The target is a DUF1330 domain-containing protein. The site in question combines a largely hydrophobic patch of strands with neighbouring helices rich in charged residues, and the binder is a nanobody.

Target sequence: MPLTFLLIARLPEGGAEAFDAYEDAVLPLLAEYGGRLERRVRSLDNRTEAHLVGFPGEQEFEAYRNDPRRAEHAHLLDRSGAAVELLPVRDLTSRNPPSGR

Starting nanobody: QVQLQESGGGLEQPGGSLRLSCATSGVDLSSRDTGWYRQAPGKQRELVATFFIAGLTLYADFVEGRFTISRDNAKNTVYLQMNGLRPEDTAVYYCHADRWGAARGDDWSYWGQGTQVTVSS

In silico complex, binder last:
Amino acid sequence: MPLTFLLIARLPEGGAEAFDAYEDAVLPLLAEYGGRLERRVRSLDNRTEAHLVGFPGEQEFEAYRNDPRRAEHAHLLDRSGAAVELLPVRDLTSRNPPSGR
Amino acid sequence: QVQLQESGGGLEQPGGSLRLSCATSGVDLSSRDTGWYRQAPGKQRELVATFFIAGLTLYADFVEGRFTISRDNAKNTVYLQMNGLRPEDTAVYYCHADRWGAARGDDWSYWGQGTQVTVSS
């Protein structure tokens, strides 16, 4: 069953550089598990980042989560000071108002 | 030092029930996604259920509504209530604590040592 997650990262002042290095290393791994980075945004003050990420199913999500290459870069995440939360979410795009012209 | 200790496994009949417990120390489970995995001999470890920090839950498709994960923050313990047991549920069940992109290196993930669940055929 396809899954969608919302990731929210809170960054302390000065943490964005290390967080970017972490993201550069781990986000490409998503594709190996059929993961899709559907949207990635960051607040203009560099203190909040959000991802919408899709996976084909629960086992692919957990395989990505447990990939040792992500753990190998944990020092970058630690240095960034980021606080990260992951929420399973429902995609409500089909309930959006119709687009304008 | 972080310790995750599973208990509650054992031998059961098809259709029976077991309740697994994972007592933890050295880490606050309310600050972690927690969950249960299983591994049968010769097979890859697979997700059974996840309890996210916010209290949302996710189950593998094979659970089919038979298992329920829960967390007692006061006891720093996560549970798996297993009903409608089948022979194919036979495996070692592992407790796991993780945070997606955790901020501390050696806090990335923690595994328990496992508890055996055997369902007779």

Residues are numbered sequentially along each chain, not by an antibody scheme. All structures and binding effects here are computed, not measured, and may be mistaken. Each step changes the template, meaning the best design so far, and is judged against it.

What happens when D is swapped to Y at position 98, in CDR3? The result is a better predicted binder and becomes the template. The aspartate forms a salt bridge with target R65, whereas the tyrosine rests against R65 and hydrogen bonds to target R70. Binder D33 also pairs with R65 at the start, so a ring that reaches both arginines may be worth more than a second acid.

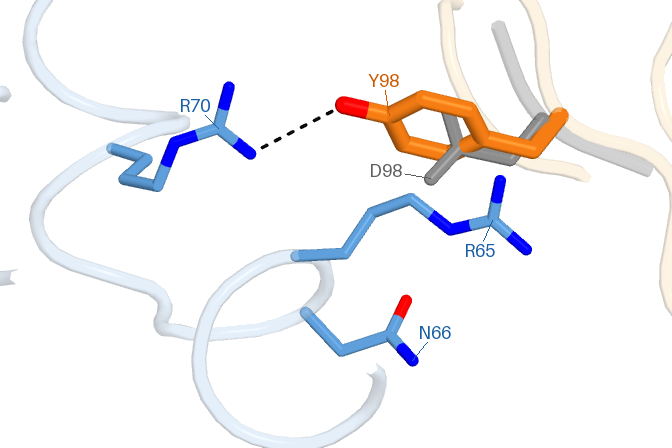
D to Y at position 98 beside target R65, N66 and R70, with the old side chain gray, the new one orange and target residues blue. Here and below, any dashes link polar atoms that lie close in one sampled model; the description keeps to bonds found in a majority of the models.

What about F to Y at position 52, in CDR2, together with Y to D at position 98? The pair scores far below the template, and no reliable complex emerges. F52 normally nestles among target F5, F61, L86 and P88, where a hydroxyl could be costly to bury. The R70 bond from Y98 is also removed, so the blame cannot be divided.

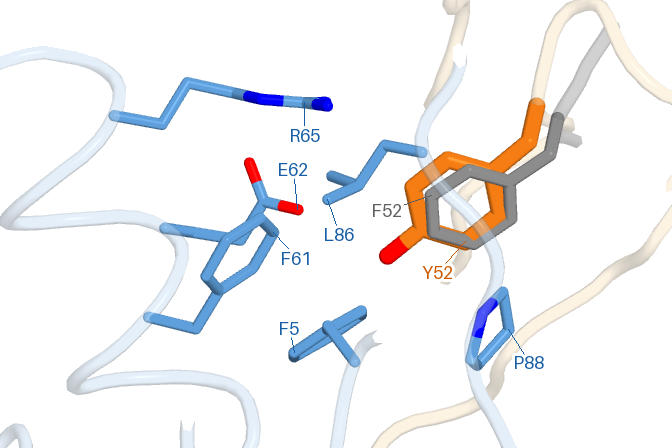
F to Y at position 52, with target F5, F61, E62, R65, L86 and P88.

How does L to E at position 58, in CDR2, fare? It underperforms badly in silico, leaving the binder's placement uncertain. The leucine touches target L3, E58 and F61. A glutamate would probably put its charge against two hydrophobic residues and next to another acid.

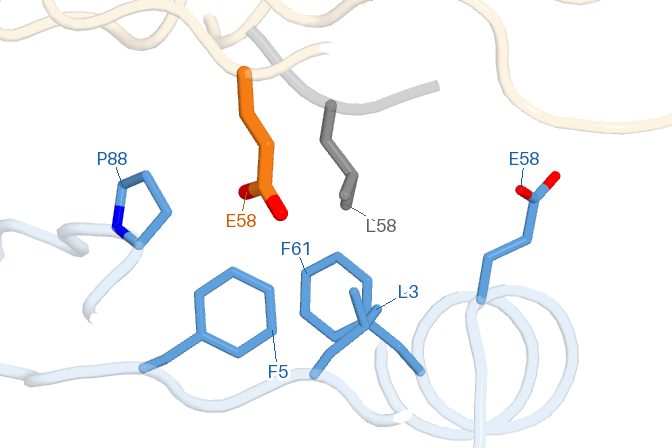
L to E at position 58, with target L3, F5, E58, F61 and P88.

What does G to K at position 101, in CDR3, do? It gives a poorer predicted binder. The glycine grazes target L77, D78 and A82, while the lysine finds no lasting partner, even with an acid nearby. Binder A102 also loses its backbone hydrogen bond to D78, suggesting that the added side chain unsettles the loop.

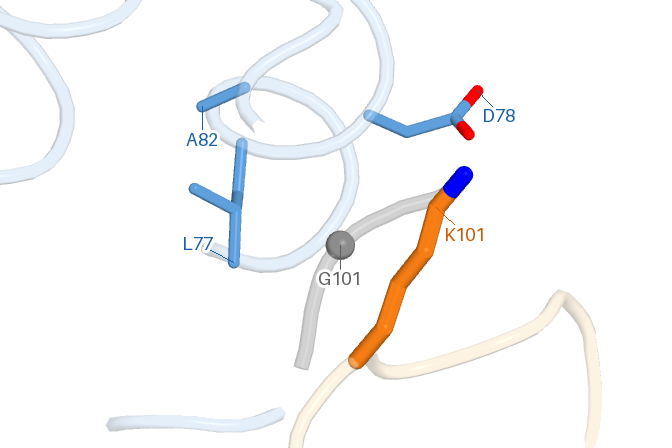
G to K at position 101, with target L77, D78 and A82.

And F to L at position 52? This design scores far below the template and cannot be placed on the target with confidence. Leucine is hydrophobic too, but smaller and not flat, so it presumably cannot fill the space among target F5, F61, L86 and P88. This time the swap stands alone, so the loss belongs to position 52.

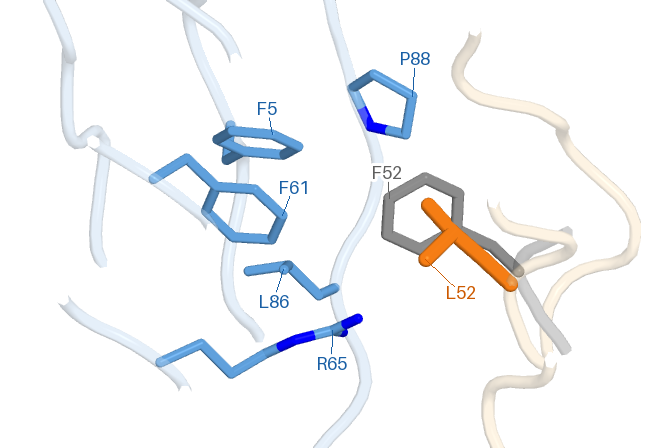
F to L at position 52, with target F5, F61, R65, L86 and P88.

What follows from two CDR2 swaps, I to R at position 53 and Y to H at position 59? Together they outperform the template in silico, and both are kept. The isoleucine has no stable contact, but the arginine forms a salt bridge with target E85. The tyrosine only brushes target E58, and the histidine holds no contact. The new charge pair is the likelier explanation, though neither swap is tested alone.

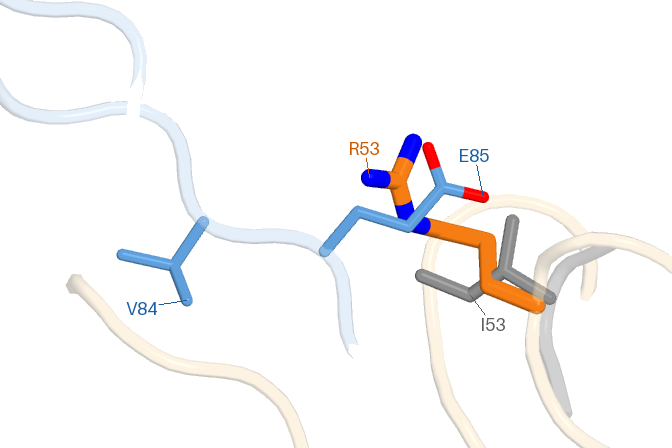
I to R at position 53, with target V84 and E85.

How does A to S at position 54, also in CDR2, compare? It scores above the template and is carried forward. Both residues just skim target E85 and L87, and binder L56 loses its contact with L87. A small polar group may suit this edge, but the contacts do not explain the gain.

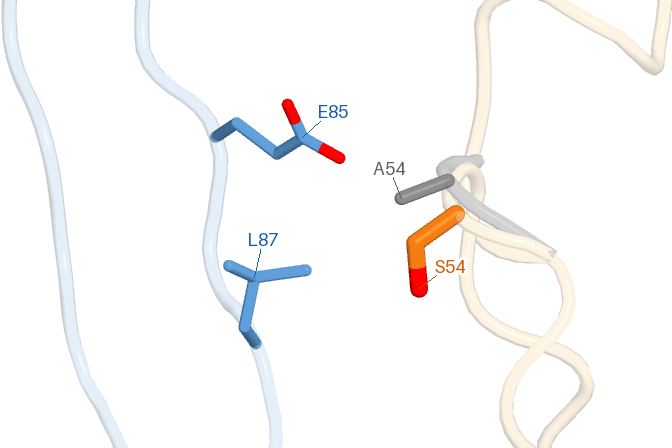
A to S at position 54, with target E85 and L87.

What does L to E at position 58 do on this template? Again it makes a far poorer predicted binder, with no dependable pose. Here the leucine lies against target L3 and E58. The intervening CDR2 changes evidently do not make an acid acceptable in that setting.

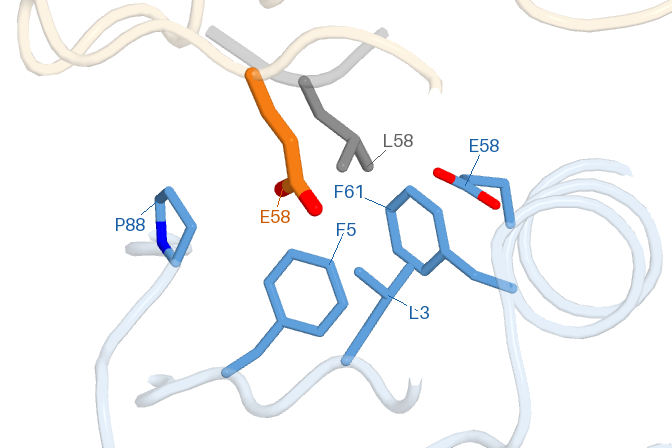
L to E at position 58, with target L3, F5, E58, F61 and P88.

What is the effect of R to Y at position 32, in CDR1? The design underperforms in silico. Neither residue keeps in contact with the target, so the effect is probably indirect. Binder W100 trades target F61 and R65 for L7 and L77, and binder Y37 loses a hydrogen bond to R65.

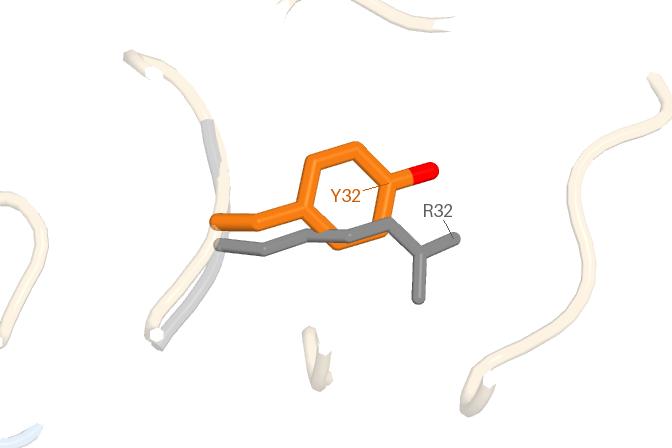
R to Y at position 32, with no target residue near enough to draw.

How do R to I at position 53 and Y to D at position 98 fare together? They score far below the template. The salt bridge to target E85 and the hydrogen bond to target R70 vanish, and binder A102 loses its hold on target G81 and A82. New salt bridges, from D98 to target R65 and binder R99 to target D78, do not compensate. This agrees with the earlier gains without showing which reversal costs more.

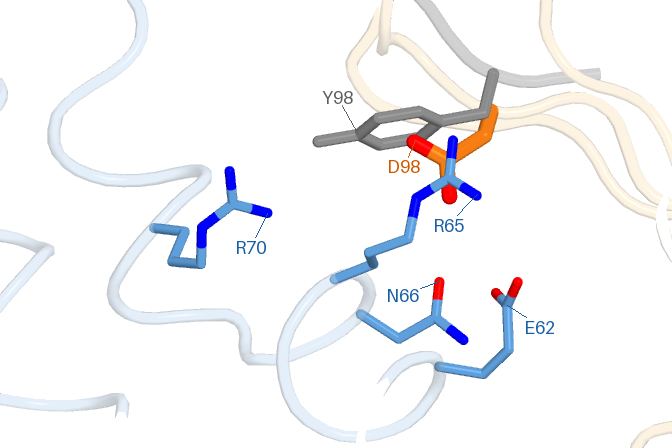
Y to D at position 98, with target E62, R65, N66 and R70.

What about D to G at position 106 with W to I at position 108, both in CDR3? The combination is a better predicted binder and becomes the template. Position 106 has no persistent contact either way. The tryptophan leans on target Y22, A74 and L77, while the smaller isoleucine meets target A71. Binder R99 gains a salt bridge to target D78, and binder A102 settles against target A82. Less bulk, more flexibility or the removal of an acid could each help the loop sit better.

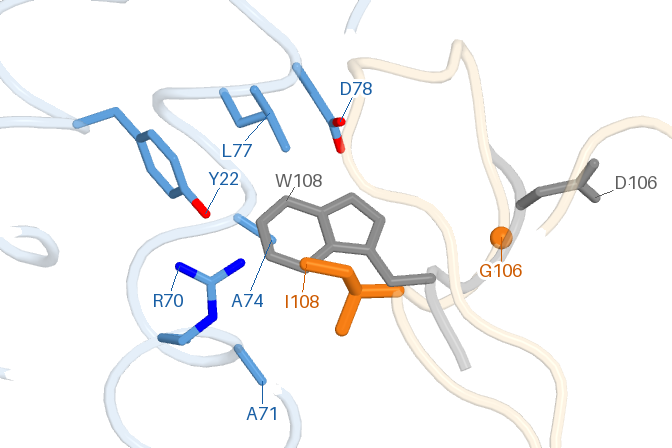
W to I at position 108 and D to G at position 106, with target Y22, R70, A71, A74, L77 and D78.

Where does L to F at position 58 leave the design? It scores far below the template. The ring keeps the leucine's contact with target L3 and adds target E58, but binder T50 loses its hydrogen bond to target R65 and binder W100 parts from target F61. The extra bulk seems to shift the interface, so hydrophobicity alone is not enough here.

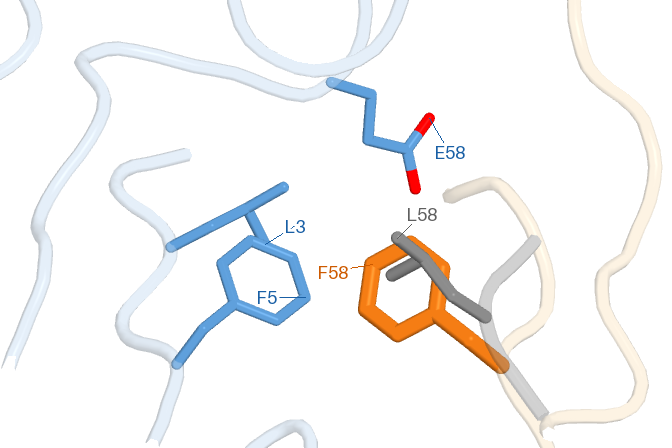
L to F at position 58, with target L3, F5 and E58.

What comes of S to F at position 54 with G to T at position 101? The pair underperforms by a wide margin in silico. The phenylalanine presses on target E85, which the serine only skims. The threonine grazes just L77, where the glycine also approaches target D78, A82 and V84. Binder Y37 and T50 lose their bonds to target R65, and binder R99 its bridge to D78. Either enlargement could be responsible.

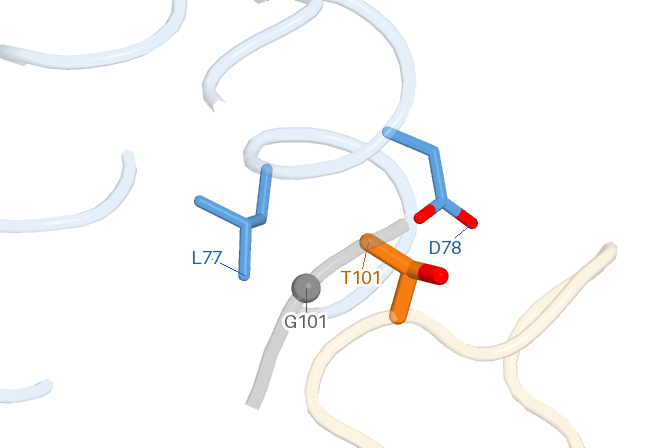
G to T at position 101, with target L77 and D78 and the old binder overlaid on the new pose.

How does A to G at position 103, in CDR3, turn out? It yields a far poorer predicted binder. The alanine's backbone hydrogen bonds to target D78, but the glycine only drifts near it. Binder Y37, T50 and Y98 all lose hydrogen bonds to target R65 as well. Glycine's freedom may loosen a stretch of loop that helps position the whole binder.

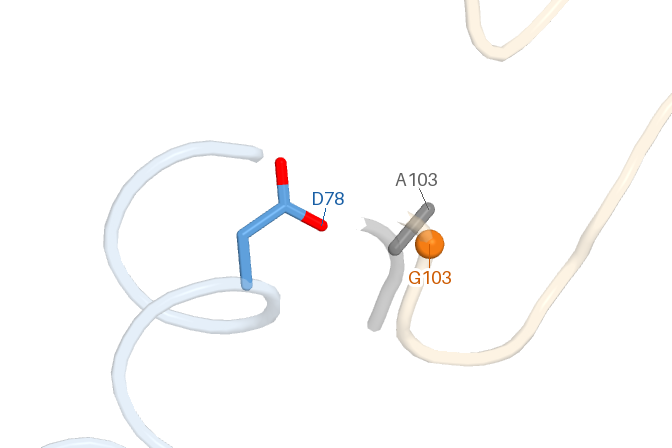
A to G at position 103, with target D78.

What happens with L to I at position 58 and A to R at position 103? The design scores below the template. The isoleucine leaves target L3 for F61 and P88. The arginine keeps the backbone bond to target D78 and adds a salt bridge, but binder R99 loses its own, so one charge pair merely replaces another. Hydrogen bonds from binder T50 to target R65 and binder H96 to target N66 also go. The two swaps' effects cannot be separated.

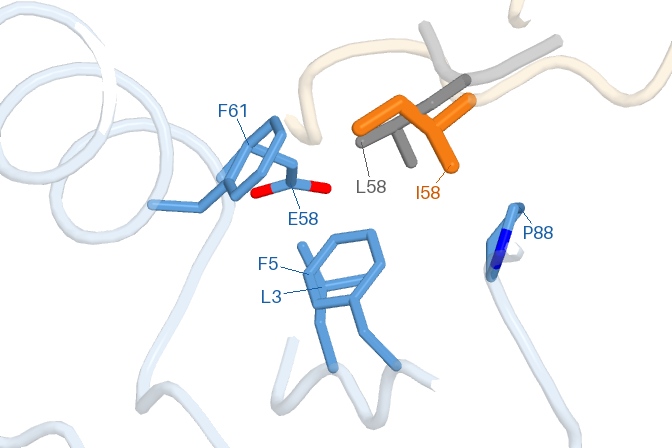
L to I at position 58, with target L3, F5, E58, F61 and P88.

And S to L at position 54? This is a poorer predicted binder. The leucine makes fuller contact with target E85 and L87 than the serine does, yet binder A102 loses its contact with target A82. Hydrophobic bulk beside an acid may be unwelcome, which would also fit the phenylalanine result and serine's advantage over alanine.

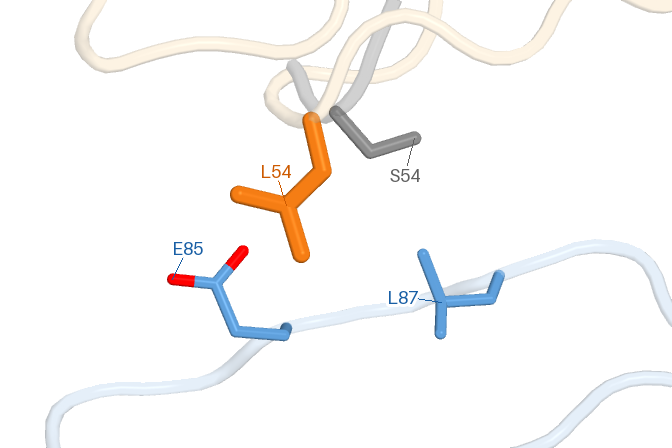
S to L at position 54, with target E85 and L87.

The best design overall carries R53, S54, H59, Y98, G106 and I108. It is a far better predicted binder than the starting nanobody, and its interface is modelled with confidence.

Final nanobody: QVQLQESGGGLEQPGGSLRLSCATSGVDLSSRDTGWYRQAPGKQRELVATFFRSGLTLHADFVEGRFTISRDNAKNTVYLQMNGLRPEDTAVYYCHAYRWGAARGGDISYWGQGTQVTVSS

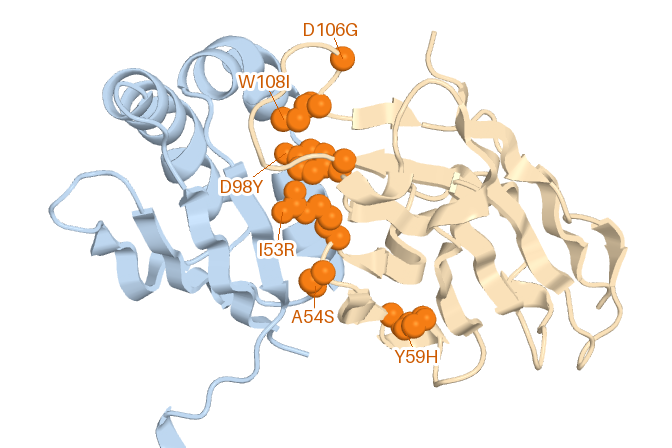
The whole final complex, with the target pale blue, the binder pale orange and side chains that differ from the start as orange spheres.

The predictions favor a closely fitted hydrophobic centre: binder F52 among target F5, F61, L86 and P88, binder L58 against target L3, and binder W100 between target F61, R65, R70, V84 and L86, though W100 is never varied. Around it, they favor polar partners for the target's helix. Binder D33, Y37, T50 and Y98 converge on R65, and the tyrosine also reaches R70. Binder arginines at 53 and 99 meet target E85 and D78, while the backbone of binder A102 and A103 bonds to target A82 and D78. Small residues are preferred at the margins, with serine at 54 and glycine at 101, and G106 with I108 is favored as a pair.

The predictions argue against replacing F52, putting an acid or a ring at 58, adding bulk at 54 or 101, placing glycine at 103, or trading R32 for tyrosine. An extra local contact tends not to pay when the bonds to target R65 or the fit of CDR3 are lost with it.